The binder covers a patch of a bacterial DUF1659 domain-containing protein where a helix lies beside strands and loops. The patch combines exposed hydrophobic side chains with acidic residues on the helix and an arginine on a strand.

Target sequence: MAVVEKDKNTQILYKVQTGTSAGDNSPTYSTRTLSNISPDITTADALELGQAVGSLQKFPLGSVYLRNTVEVVAGE

Starting antibody Fv: VH: EVQLVQSGAEVKKPGESLKISCKGSGYDIDKTLLSWVRQMPGKGLEWMGFIYFAKSAINYAPSFQGQVTISADKSISTAYLQWSSLKASDTAMYYCARIDLRLKWGGLDSWGQGTLVTVSS VL: DIQMTQSPSSLSASVGDRVTITCRASQSIYSNLAWYQQKPGKAPKLLIYAASSLASGVPSRFSGSGSGTDFTLTISSLQPEDFATYYCQQYDDFPLTFGQGTKVEIK

Predicted complex (target, then binder):
């Protein structure tokens, strides 16, 4: 029985540093999400888009993530 | 001088397809997120999604995913909004508007004149 | 999604009046807020970005204030050309969301 992927959903997550922890002064981040991105996006283009939208606000940009979610189901 | 010029008004019947356009000029389109905004008759503004021209990367607002298709032809600086099967509830004014990435703010600083789409039996 | 709630939905005012419109976000958007003016049959026009910065060409009678969740647009002395609908919009996170609008009418 073949297993197939369906309904691929692609998101870009980008973190912005909105503060620091009072206790140990470590960075604290807020995660921002771009949902419903074309599943064909390359990792290079995803990074560039995350940097582009991250530039629209004053907080330092942290990491950019590409997240793909698929339903795995039995084939015919 | 920044300009966003949209295609003309459309009168359609439910079930028909439609593609409307927004042509930009006077700025570097690779440095923009081009958004679509819906305004239903007598109602407020709803952001539908954007296309990042530089990479043709598209982001949809959740309520519009699967309801419309955003696309572009970069060679003619034009973005599109497309329906495969119109519904009466798609009757609205549709604006294109840009976010200028050089400004470092997410505001919609330039708007097209709008395209009125009327869907009735 | 970040919900934006404007108050009031409409108001009537006379030329020369001071007009105040408020906008509240369902979570902190810091100062990532824009205000727009829309006249009937026309596209919206950017008035204020970054909560308090005037867009180019906007008269100084318009001002914006606030941060976090509570924001205010003020027109210090209402002029005939200011009768319009005003919208706030957050750009802290996607999807971008607008308030429902405040219609300013002549009394």
């Amino acid at each position: 029985m073949a297993v197939v992927e369906k309904d691929k959903n692609t998101q870009i997550l980008y973190k912005v540093q909105t503060g620091t922890s009072a206790g140990d002064n470590s960075p604290t981040y807020s995660t921002r999400t771009l949902s419903n991105i074309s599943p064909d996006i390359t990792t290079a283009d995803a990074l560039e888009l995350g940097q582009a939208v991250g530039s629209l606000q004053k907080f330092p940009l942290g990491s950019v993530y590409l997240r793909n979610t698929v339903e795995v189901v039995a084939g015919e | 001088e920044v300009q966003l010029v949209q295609s003309g008004a459309e009168v359609k019947k439910p079930g028909e397809s439609l593609k409307i356009s927004c042509k930009g000029s006077g700025y570097d389109i690779d440095k923009t997120l081009l958004s679509w905004v819906r305004q239903m008759p007598g109602k407020g503004l709803e952001w539908m999604g954007f296309i990042y021209f530089a990479k043709s990367a598209i982001n949809y607002a959740p309520s519009f995913q699967g309801q419309v298709t955003i696309s572009a032809d970069k060679s003619i600086s034009t973005a599109y909004l497309q329906w495969s099967s119109l519904k009466a509830s798609d009757t609205a004014m549709y604006y294109c508007a840009r976010i200028d990435l050089r400004l470092k703010w997410g505001g919609l600083d330039s708007w097209g004149q709008g395209t009125l789409v009327t869907v009735s039996s | 999604d970040i919900q934006m709630t404007q108050s009031p939905s409409s108001l009537s005012a006379s030329v020369g009046d001071r007009v105040t419109i408020t906008c509240r976000a369902s979570q902190s958007i810091y100062s990532n807020l824009a205000w727009y003016q829309q006249k009937p049959g026309k596209a919206p026009k950017l008035l204020i970005y970054a909560a308090s910065s005037l867009a180019s060409g906007v008269p100084s009678r318009f001002s914006g204030s606030g941060s976090g969740t509570d924001f205010t647009l003020t027109i210090s002395s209402l002029q005939p050309e200011d009768f319009a609908t005003y919208y706030c919009q957050q750009y802290d996170d996607f999807p971008l969301t607008f308030g429902q609008g405040t219609k300013v009418e002549i009394k």

Every structure here is a computed model of the two partners together, and every outcome is predicted from such models rather than measured. The prefixes H: and L: mark the binder's heavy and light chains, each numbered sequentially, and unprefixed residues belong to the target. Each candidate is made from, and compared with, the best design so far, called the parent.

## Candidate 1

Problem: L:Y30 in CDR-L1 rests against T18 and F59, while L:Y91 in CDR-L3 grazes L56. How do the swaps L:Y30W and L:Y91V fare?

Solution: The candidate ranks lower. Both positions keep their partners, and contacts with Q57 and K58 appear elsewhere, so the contacts do not explain the decline.

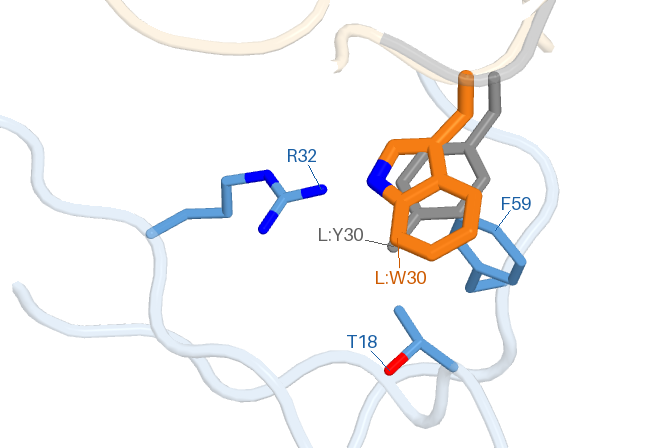
L:Y30W near T18, R32 and F59, with the old side chain gray, the new one orange and target residues blue. In every panel, a dashed line is a polar contact in that particular model; the text goes by what most predictions agree on, which may be fewer bonds.

## Candidate 2

Problem: H:K55 in CDR-H2 forms salt bridges with D45 and E48 on the helix. L:D93 in CDR-L3 lies against R32 and hydrogen-bonds to the T33 backbone. What follows from H:K55R with L:D93Y?

Solution: Predicted affinity increases, and this becomes the parent. Arginine keeps the salt bridges, while tyrosine lies against R32 and hydrogen-bonds to it instead of T33. An aromatic ring may suit the flat guanidinium group of R32, but either swap could be responsible.

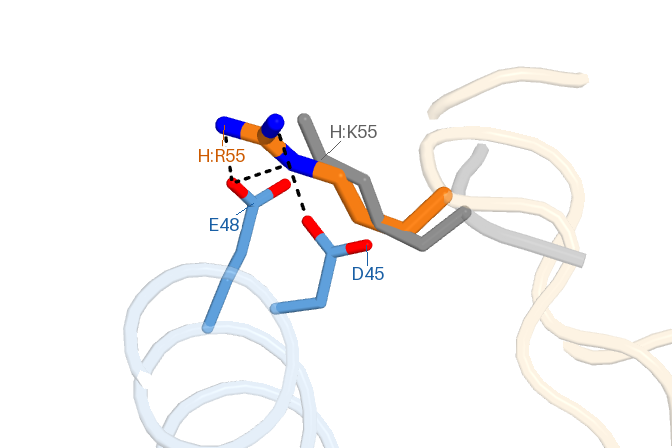
H:K55R beside D45 and E48.

## Candidate 3

Problem: In CDR-H2, H:F50 covers the hydrophobic cluster of L34, L49 and V53, and H:I58 brushes N36 and I37. What do H:F50L and H:I58T do?

Solution: The ranking is about level, and the parent stays. Leucine only skims L49, and threonine lightly meets I37 and L49. H:A57 now settles against L49, which may offset the lost ring.

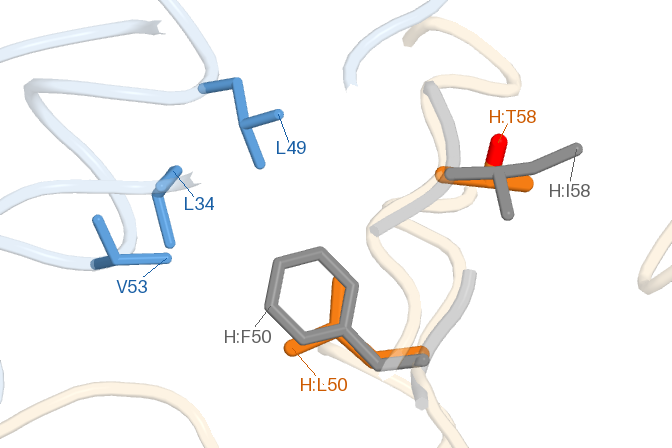
H:F50L and H:I58T with L34, L49 and V53.

## Candidate 4

Problem: L:Y93 engages R32, and its neighbor L:F94 sits against L34 and V53. What is the effect of L:Y93S with L:F94I?

Solution: Predicted affinity decreases sharply. Serine makes no lasting contact, and isoleucine reaches L34 but not V53. Shrinking both side chains probably loosens the hold of CDR-L3 on strand and helix at once.

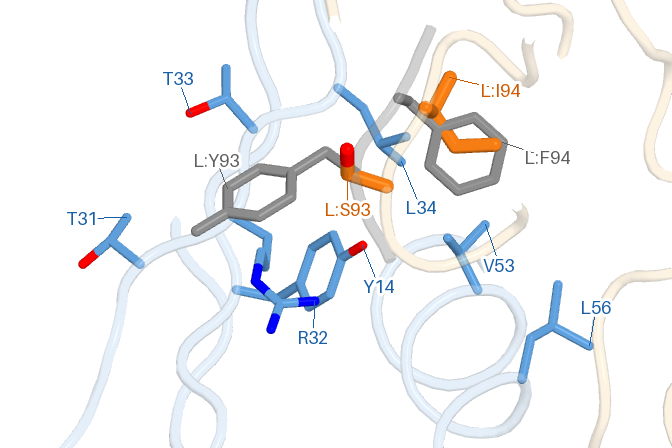
L:Y93S and L:F94I among target residues including R32, L34 and V53.

## Candidate 5

Problem: H:L101 in CDR-H3 contacts A52 and L56, while H:I58 lies at the fringe by N36 and I37. How does H:I58L with H:L101A compare?

Solution: It ranks about the same and is not kept. H:L58 grazes I37. Alanine keeps A52, loses L56 and makes a backbone hydrogen bond to S55. Other gains may compensate: H:K31 pairs with E48, H:L33 meets V53, and the H:G106 backbone bonds to that of L56.

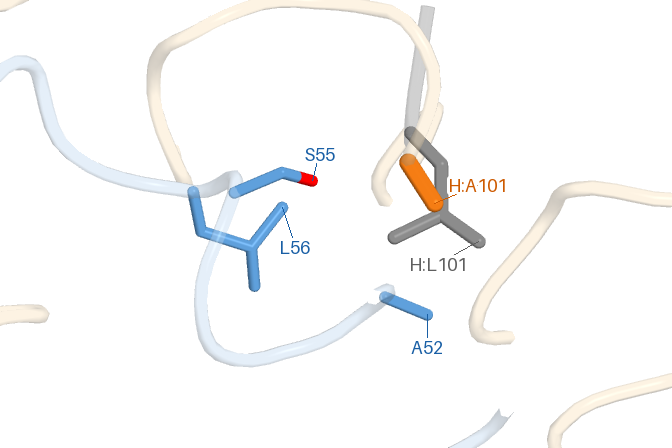
H:L101A near A52, S55 and L56.

## Candidate 6

Problem: H:Y52 in CDR-H2 hydrogen-bonds to E48 and lies along E48, L49 and A52. What happens with H:Y52K and, at the fringe, H:I58F?

Solution: The pair is computed to be unfavorable. Lysine forms a salt bridge with E48 but leaves L49 and A52, and H:R55 no longer rests on E48. Phenylalanine meets S38 and adds a backbone hydrogen bond there. These gains seem not to replace tyrosine's broad cover of the helix.

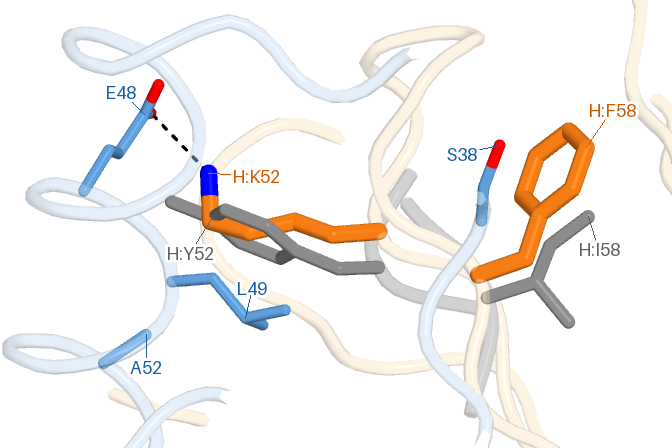
H:Y52K and H:I58F with S38, E48, L49 and A52.

## Candidate 7

Problem: H:I58 has only glancing contacts, whereas L:Y93 lies against R32 and hydrogen-bonds to it. Where does H:I58P with L:Y93R rank?

Solution: It roughly ties with the parent, which stays. Proline has no stable contact, and the new arginine lies against R32 despite their like charges. Guanidinium groups can stack, which may explain the tolerance.

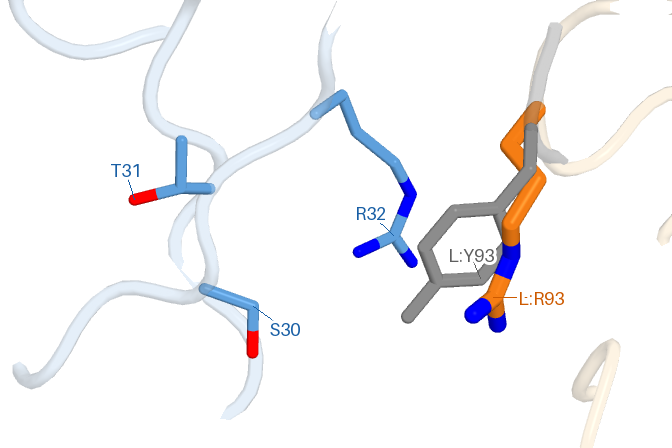
L:Y93R beside S30, T31 and R32.

## Candidate 8

Problem: In CDR-H3, H:I99 contacts L56, and H:L108 has no regular target partner. What comes of H:I99T with H:L108F?

Solution: The candidate ranks higher, and both swaps carry forward. Threonine still meets L56, phenylalanine still lacks a partner, and H:G106 gains a backbone hydrogen bond to the L56 backbone. The loop may sit better, though that bond also appears in candidate 5 without a net gain.

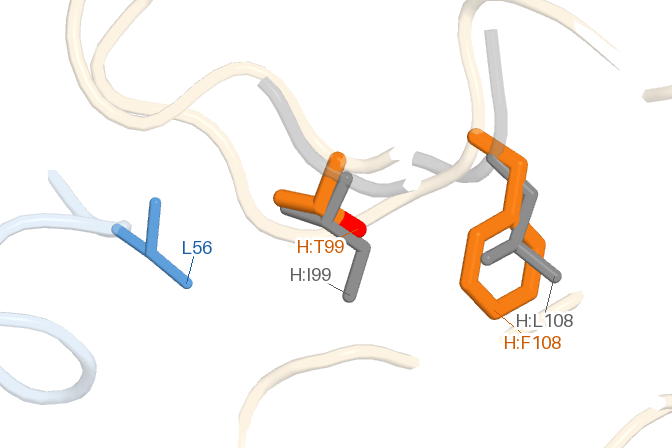
H:I99T and H:L108F with L56.

## Candidate 9

Problem: H:F50 and L:F94 share L34 and V53, H:Y52 lines the helix, and L:Y30 meets T18 and F59. What results from combining H:F50Y, H:Y52W, L:Y30H and L:F94L?

Solution: The set is computed to be strongly unfavorable. The model finds no reliable placement for the binder, so new contacts cannot be read. Altering so many interface rings may spoil the fit, but no single swap can be blamed.

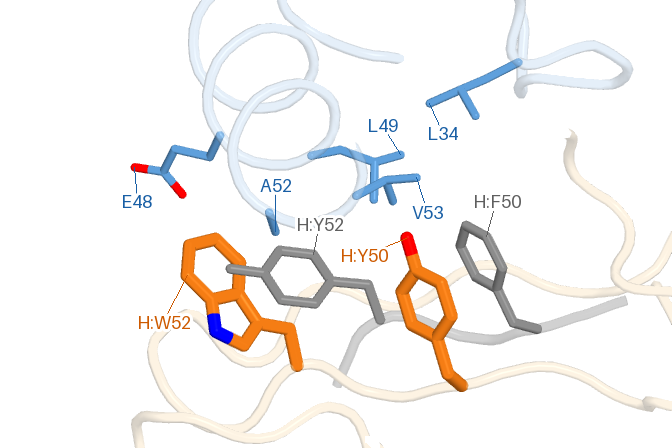
H:F50Y and H:Y52W with L34, E48, L49, A52 and V53.

## Candidate 10

Problem: H:L101 touches A52 and L56, and L:F94 touches L34 and V53. How do H:L101F and L:F94Y fare?

Solution: Predicted affinity decreases. Both residues keep their partners, so the contacts offer no explanation. A hydroxyl may be costly beside the hydrophobic cluster, or the added bulk may fit poorly.

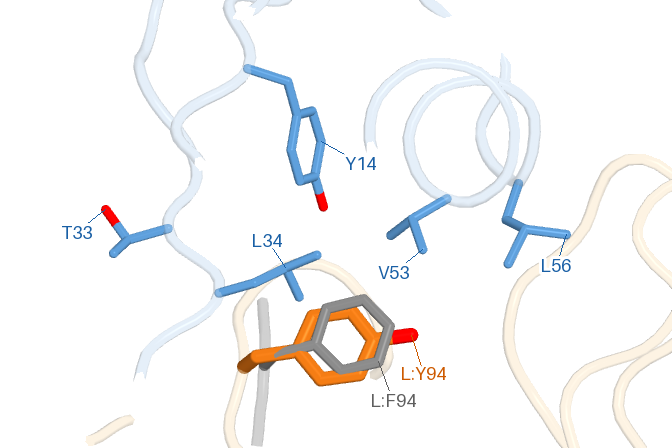
L:F94Y among Y14, T33, L34, V53 and L56.

## Candidate 11

Problem: H:F50 covers the cluster, H:T99 meets L56, and H:K104 skims S55, L56 and Q57. L:D92 holds R32 through a salt bridge and a backbone hydrogen bond. What do H:F50Y, H:T99I, H:K104R and L:D92S do together?

Solution: The candidate ranks far lower, and its modeled complex is too uncertain to interpret. It shares H:F50Y with candidate 9, hinting that the cluster disfavors a hydroxyl, although removing the charge opposite R32 could also matter.

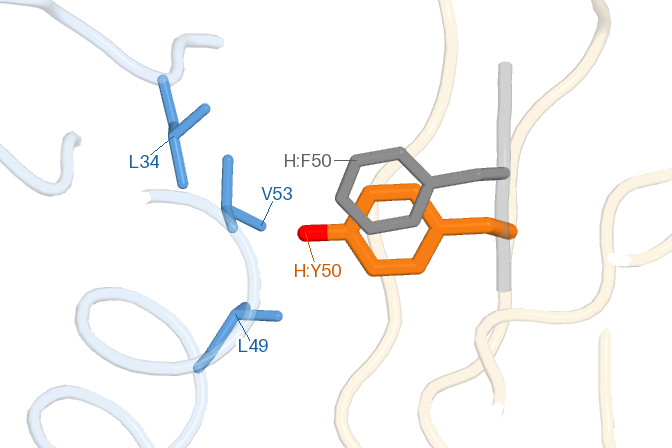
H:F50Y with L34, L49 and V53.

## Candidate 12

Problem: H:A57 in CDR-H2 just reaches L49, and H:W105 in CDR-H3 grazes L56. H:I29 in CDR-H1 and L:L96 in CDR-L3 have no consistent contact. What is the effect of H:I29V, H:A57L, H:W105H and L:L96F?

Solution: The set is computed to be favorable and becomes the parent. H:L57 nestles against I41, D45 and L49. H:H105 brushes S55 and L56, L:F96 brushes L56, H:V29 stays unengaged, and the H:G106 backbone bond disappears. Leucine's extension of the hydrophobic interface is the likeliest reason, though it is not tested alone.

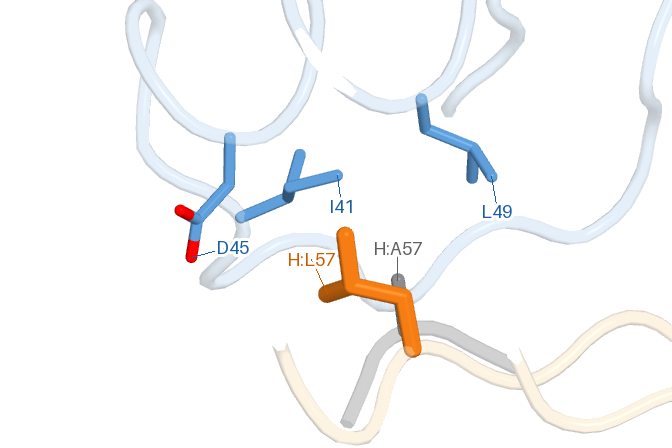
H:A57L beside I41, D45 and L49.

## Candidate 13

Problem: H:F50 spans L34, L49 and V53, and L:Y93 hydrogen-bonds to R32. How does H:F50I with L:Y93W compare?

Solution: It ranks lower. Isoleucine makes only faint contact with V53, and tryptophan lies against R32 without the hydrogen bond. Either loss could account for the drop.

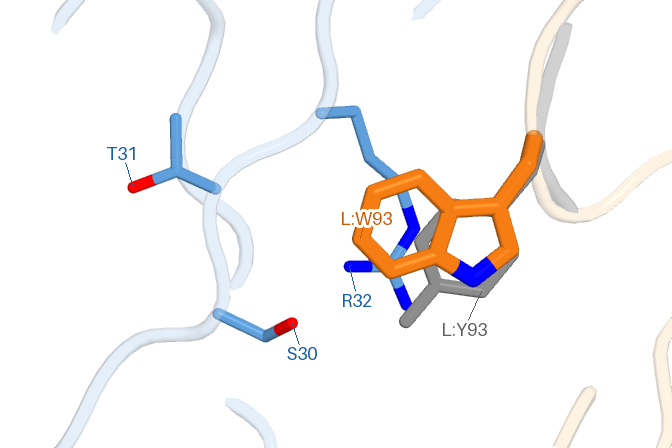
L:Y93W near S30, T31 and R32.

## Candidate 14

Problem: In this parent, H:R55 rests on D45 and E48 with a salt bridge to D45, and L:D92 pairs with R32. What follows from H:R55S and L:D92N?

Solution: Predicted affinity decreases. Serine hydrogen-bonds to E48 and asparagine to R32, but the salt bridges vanish, as does the bond from L:Y93 to R32. Neutral groups appear to be weaker partners than opposite charges at one or both sites.

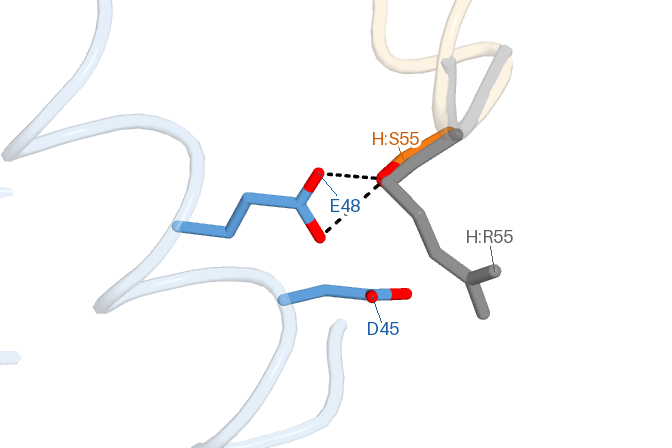
H:R55S beside D45 and E48.

## Candidate 15

Problem: H:L101 contacts A52 and L56, and L:Y30 contacts T18 and F59. Where does H:L101Y with L:Y30R rank?

Solution: Predicted affinity hardly changes, and the parent stays. Tyrosine meets A52 and S55. Arginine lies along V16 and T18 and hydrogen-bonds to Q57 and the Q17 backbone, but approaches the like-charged R32. H:L33 replaces H:T99 against L56, and H:K104 gains a backbone bond to Q57. Gains and costs plausibly cancel.

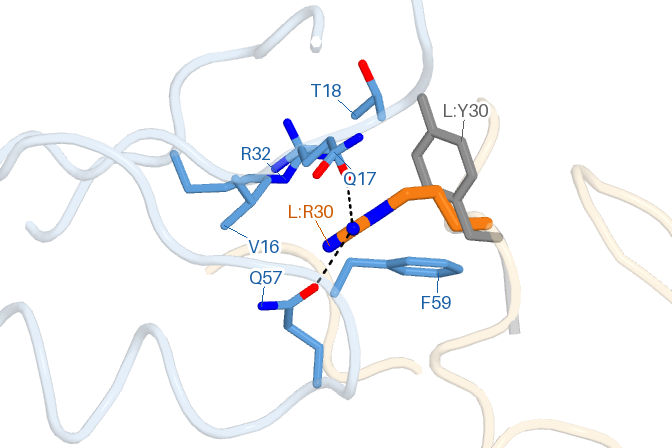
L:Y30R among V16, Q17, T18, R32, Q57 and F59.

## Candidate 16

Problem: H:G106 in CDR-H3 lightly touches L56, and L:F94 bridges L34 and V53. What happens with H:G106F and L:F94H?

Solution: The pair is computed to be unfavorable. H:F106 presses against L56, while histidine keeps L34 but trades V53 for S35. H:F50 and H:N59 both come away from L34, although H:Y60 gains a backbone bond to N36. A polar ring probably unsettles the hydrophobic center.

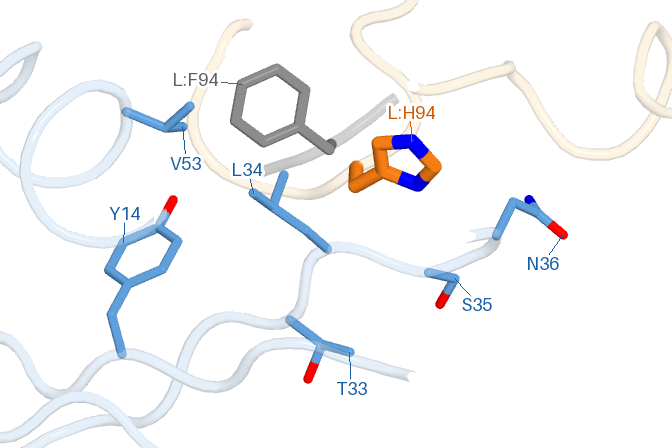
L:F94H among target residues including L34, S35, N36 and V53.

## Candidate 17

Problem: H:G106 skims L56, and L:Y93 both leans on R32 and hydrogen-bonds to it. What do H:G106N and L:Y93F do?

Solution: The candidate ranks lower. Asparagine meets L56, and phenylalanine stays against R32 without a hydrogen bond. The missing hydroxyl may matter, but candidate 7 tolerates losing that bond, so replacing the flexible glycine is also suspect.

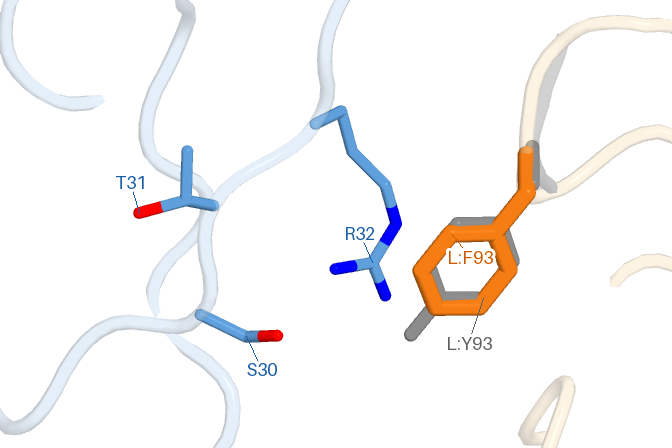
L:Y93F beside S30, T31 and R32.

## Candidate 18

Problem: H:F50 covers the hydrophobic cluster, and L:Y93 engages R32. How do H:F50H and L:Y93G fare?

Solution: Predicted affinity decreases. Histidine scarcely reaches V53, glycine only grazes R32, and H:N59 loses its hydrogen bond to the S35 backbone. Thinner contact at both sites is the probable cause.

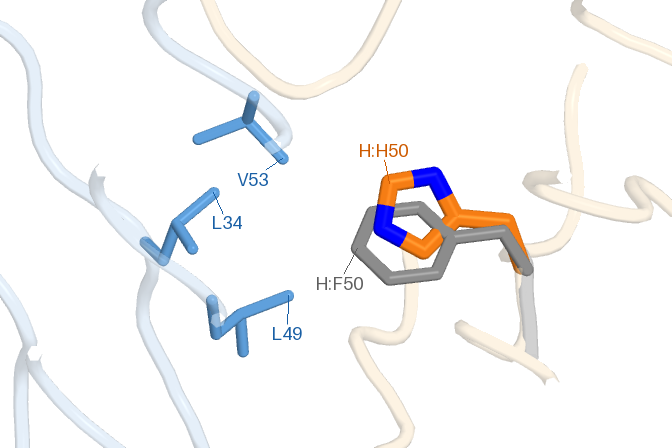
H:F50H with L34, L49 and V53.

## What the predictions favor

The best design is candidate 12, which ranks far higher than the start and has a confidently modeled interface. It carries H:I29V, H:K55R, H:A57L, H:I99T, H:W105H, H:L108F, L:D93Y and L:L96F.

Final design: VH: EVQLVQSGAEVKKPGESLKISCKGSGYDVDKTLLSWVRQMPGKGLEWMGFIYFARSLINYAPSFQGQVTISADKSISTAYLQWSSLKASDTAMYYCARTDLRLKHGGFDSWGQGTLVTVSS VL: DIQMTQSPSSLSASVGDRVTITCRASQSIYSNLAWYQQKPGKAPKLLIYAASSLASGVPSRFSGSGSGTDFTLTISSLQPEDFATYYCQQYDYFPFTFGQGTKVEIK

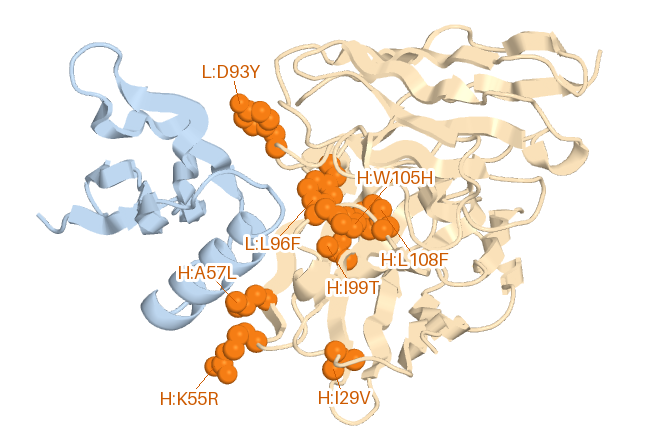
The whole final complex, with the target pale blue, the binder pale orange and side chains that differ from the start as orange spheres.

Because the swaps come in groups, preferences at single positions are inferences. The predictions favor nonpolar cover for L34, L49 and V53, with phenylalanine at H:50 and L:94 and leucine at H:57 reaching toward I41. Tyrosine at H:52 suits the helix, offering both a broad ring and a hydrogen bond to E48.

Around this center, they favor complementary charges, with arginine at H:55 facing D45 and aspartate at L:92 facing R32. At L:93, a flat side chain with a polar tip suits R32: tyrosine is retained and arginine appears tolerated. H:N59 secures the S35 backbone, while H:T99 and H:L101 cover L56. There appears to be more freedom at H:58, H:101 and L:30.

The predictions argue against shrinking L:F94 or making it polar, putting polar rings at H:50 or tiny residues at L:93, trading H:Y52 for lysine, replacing H:G106, and neutralizing H:R55 and L:D92 together.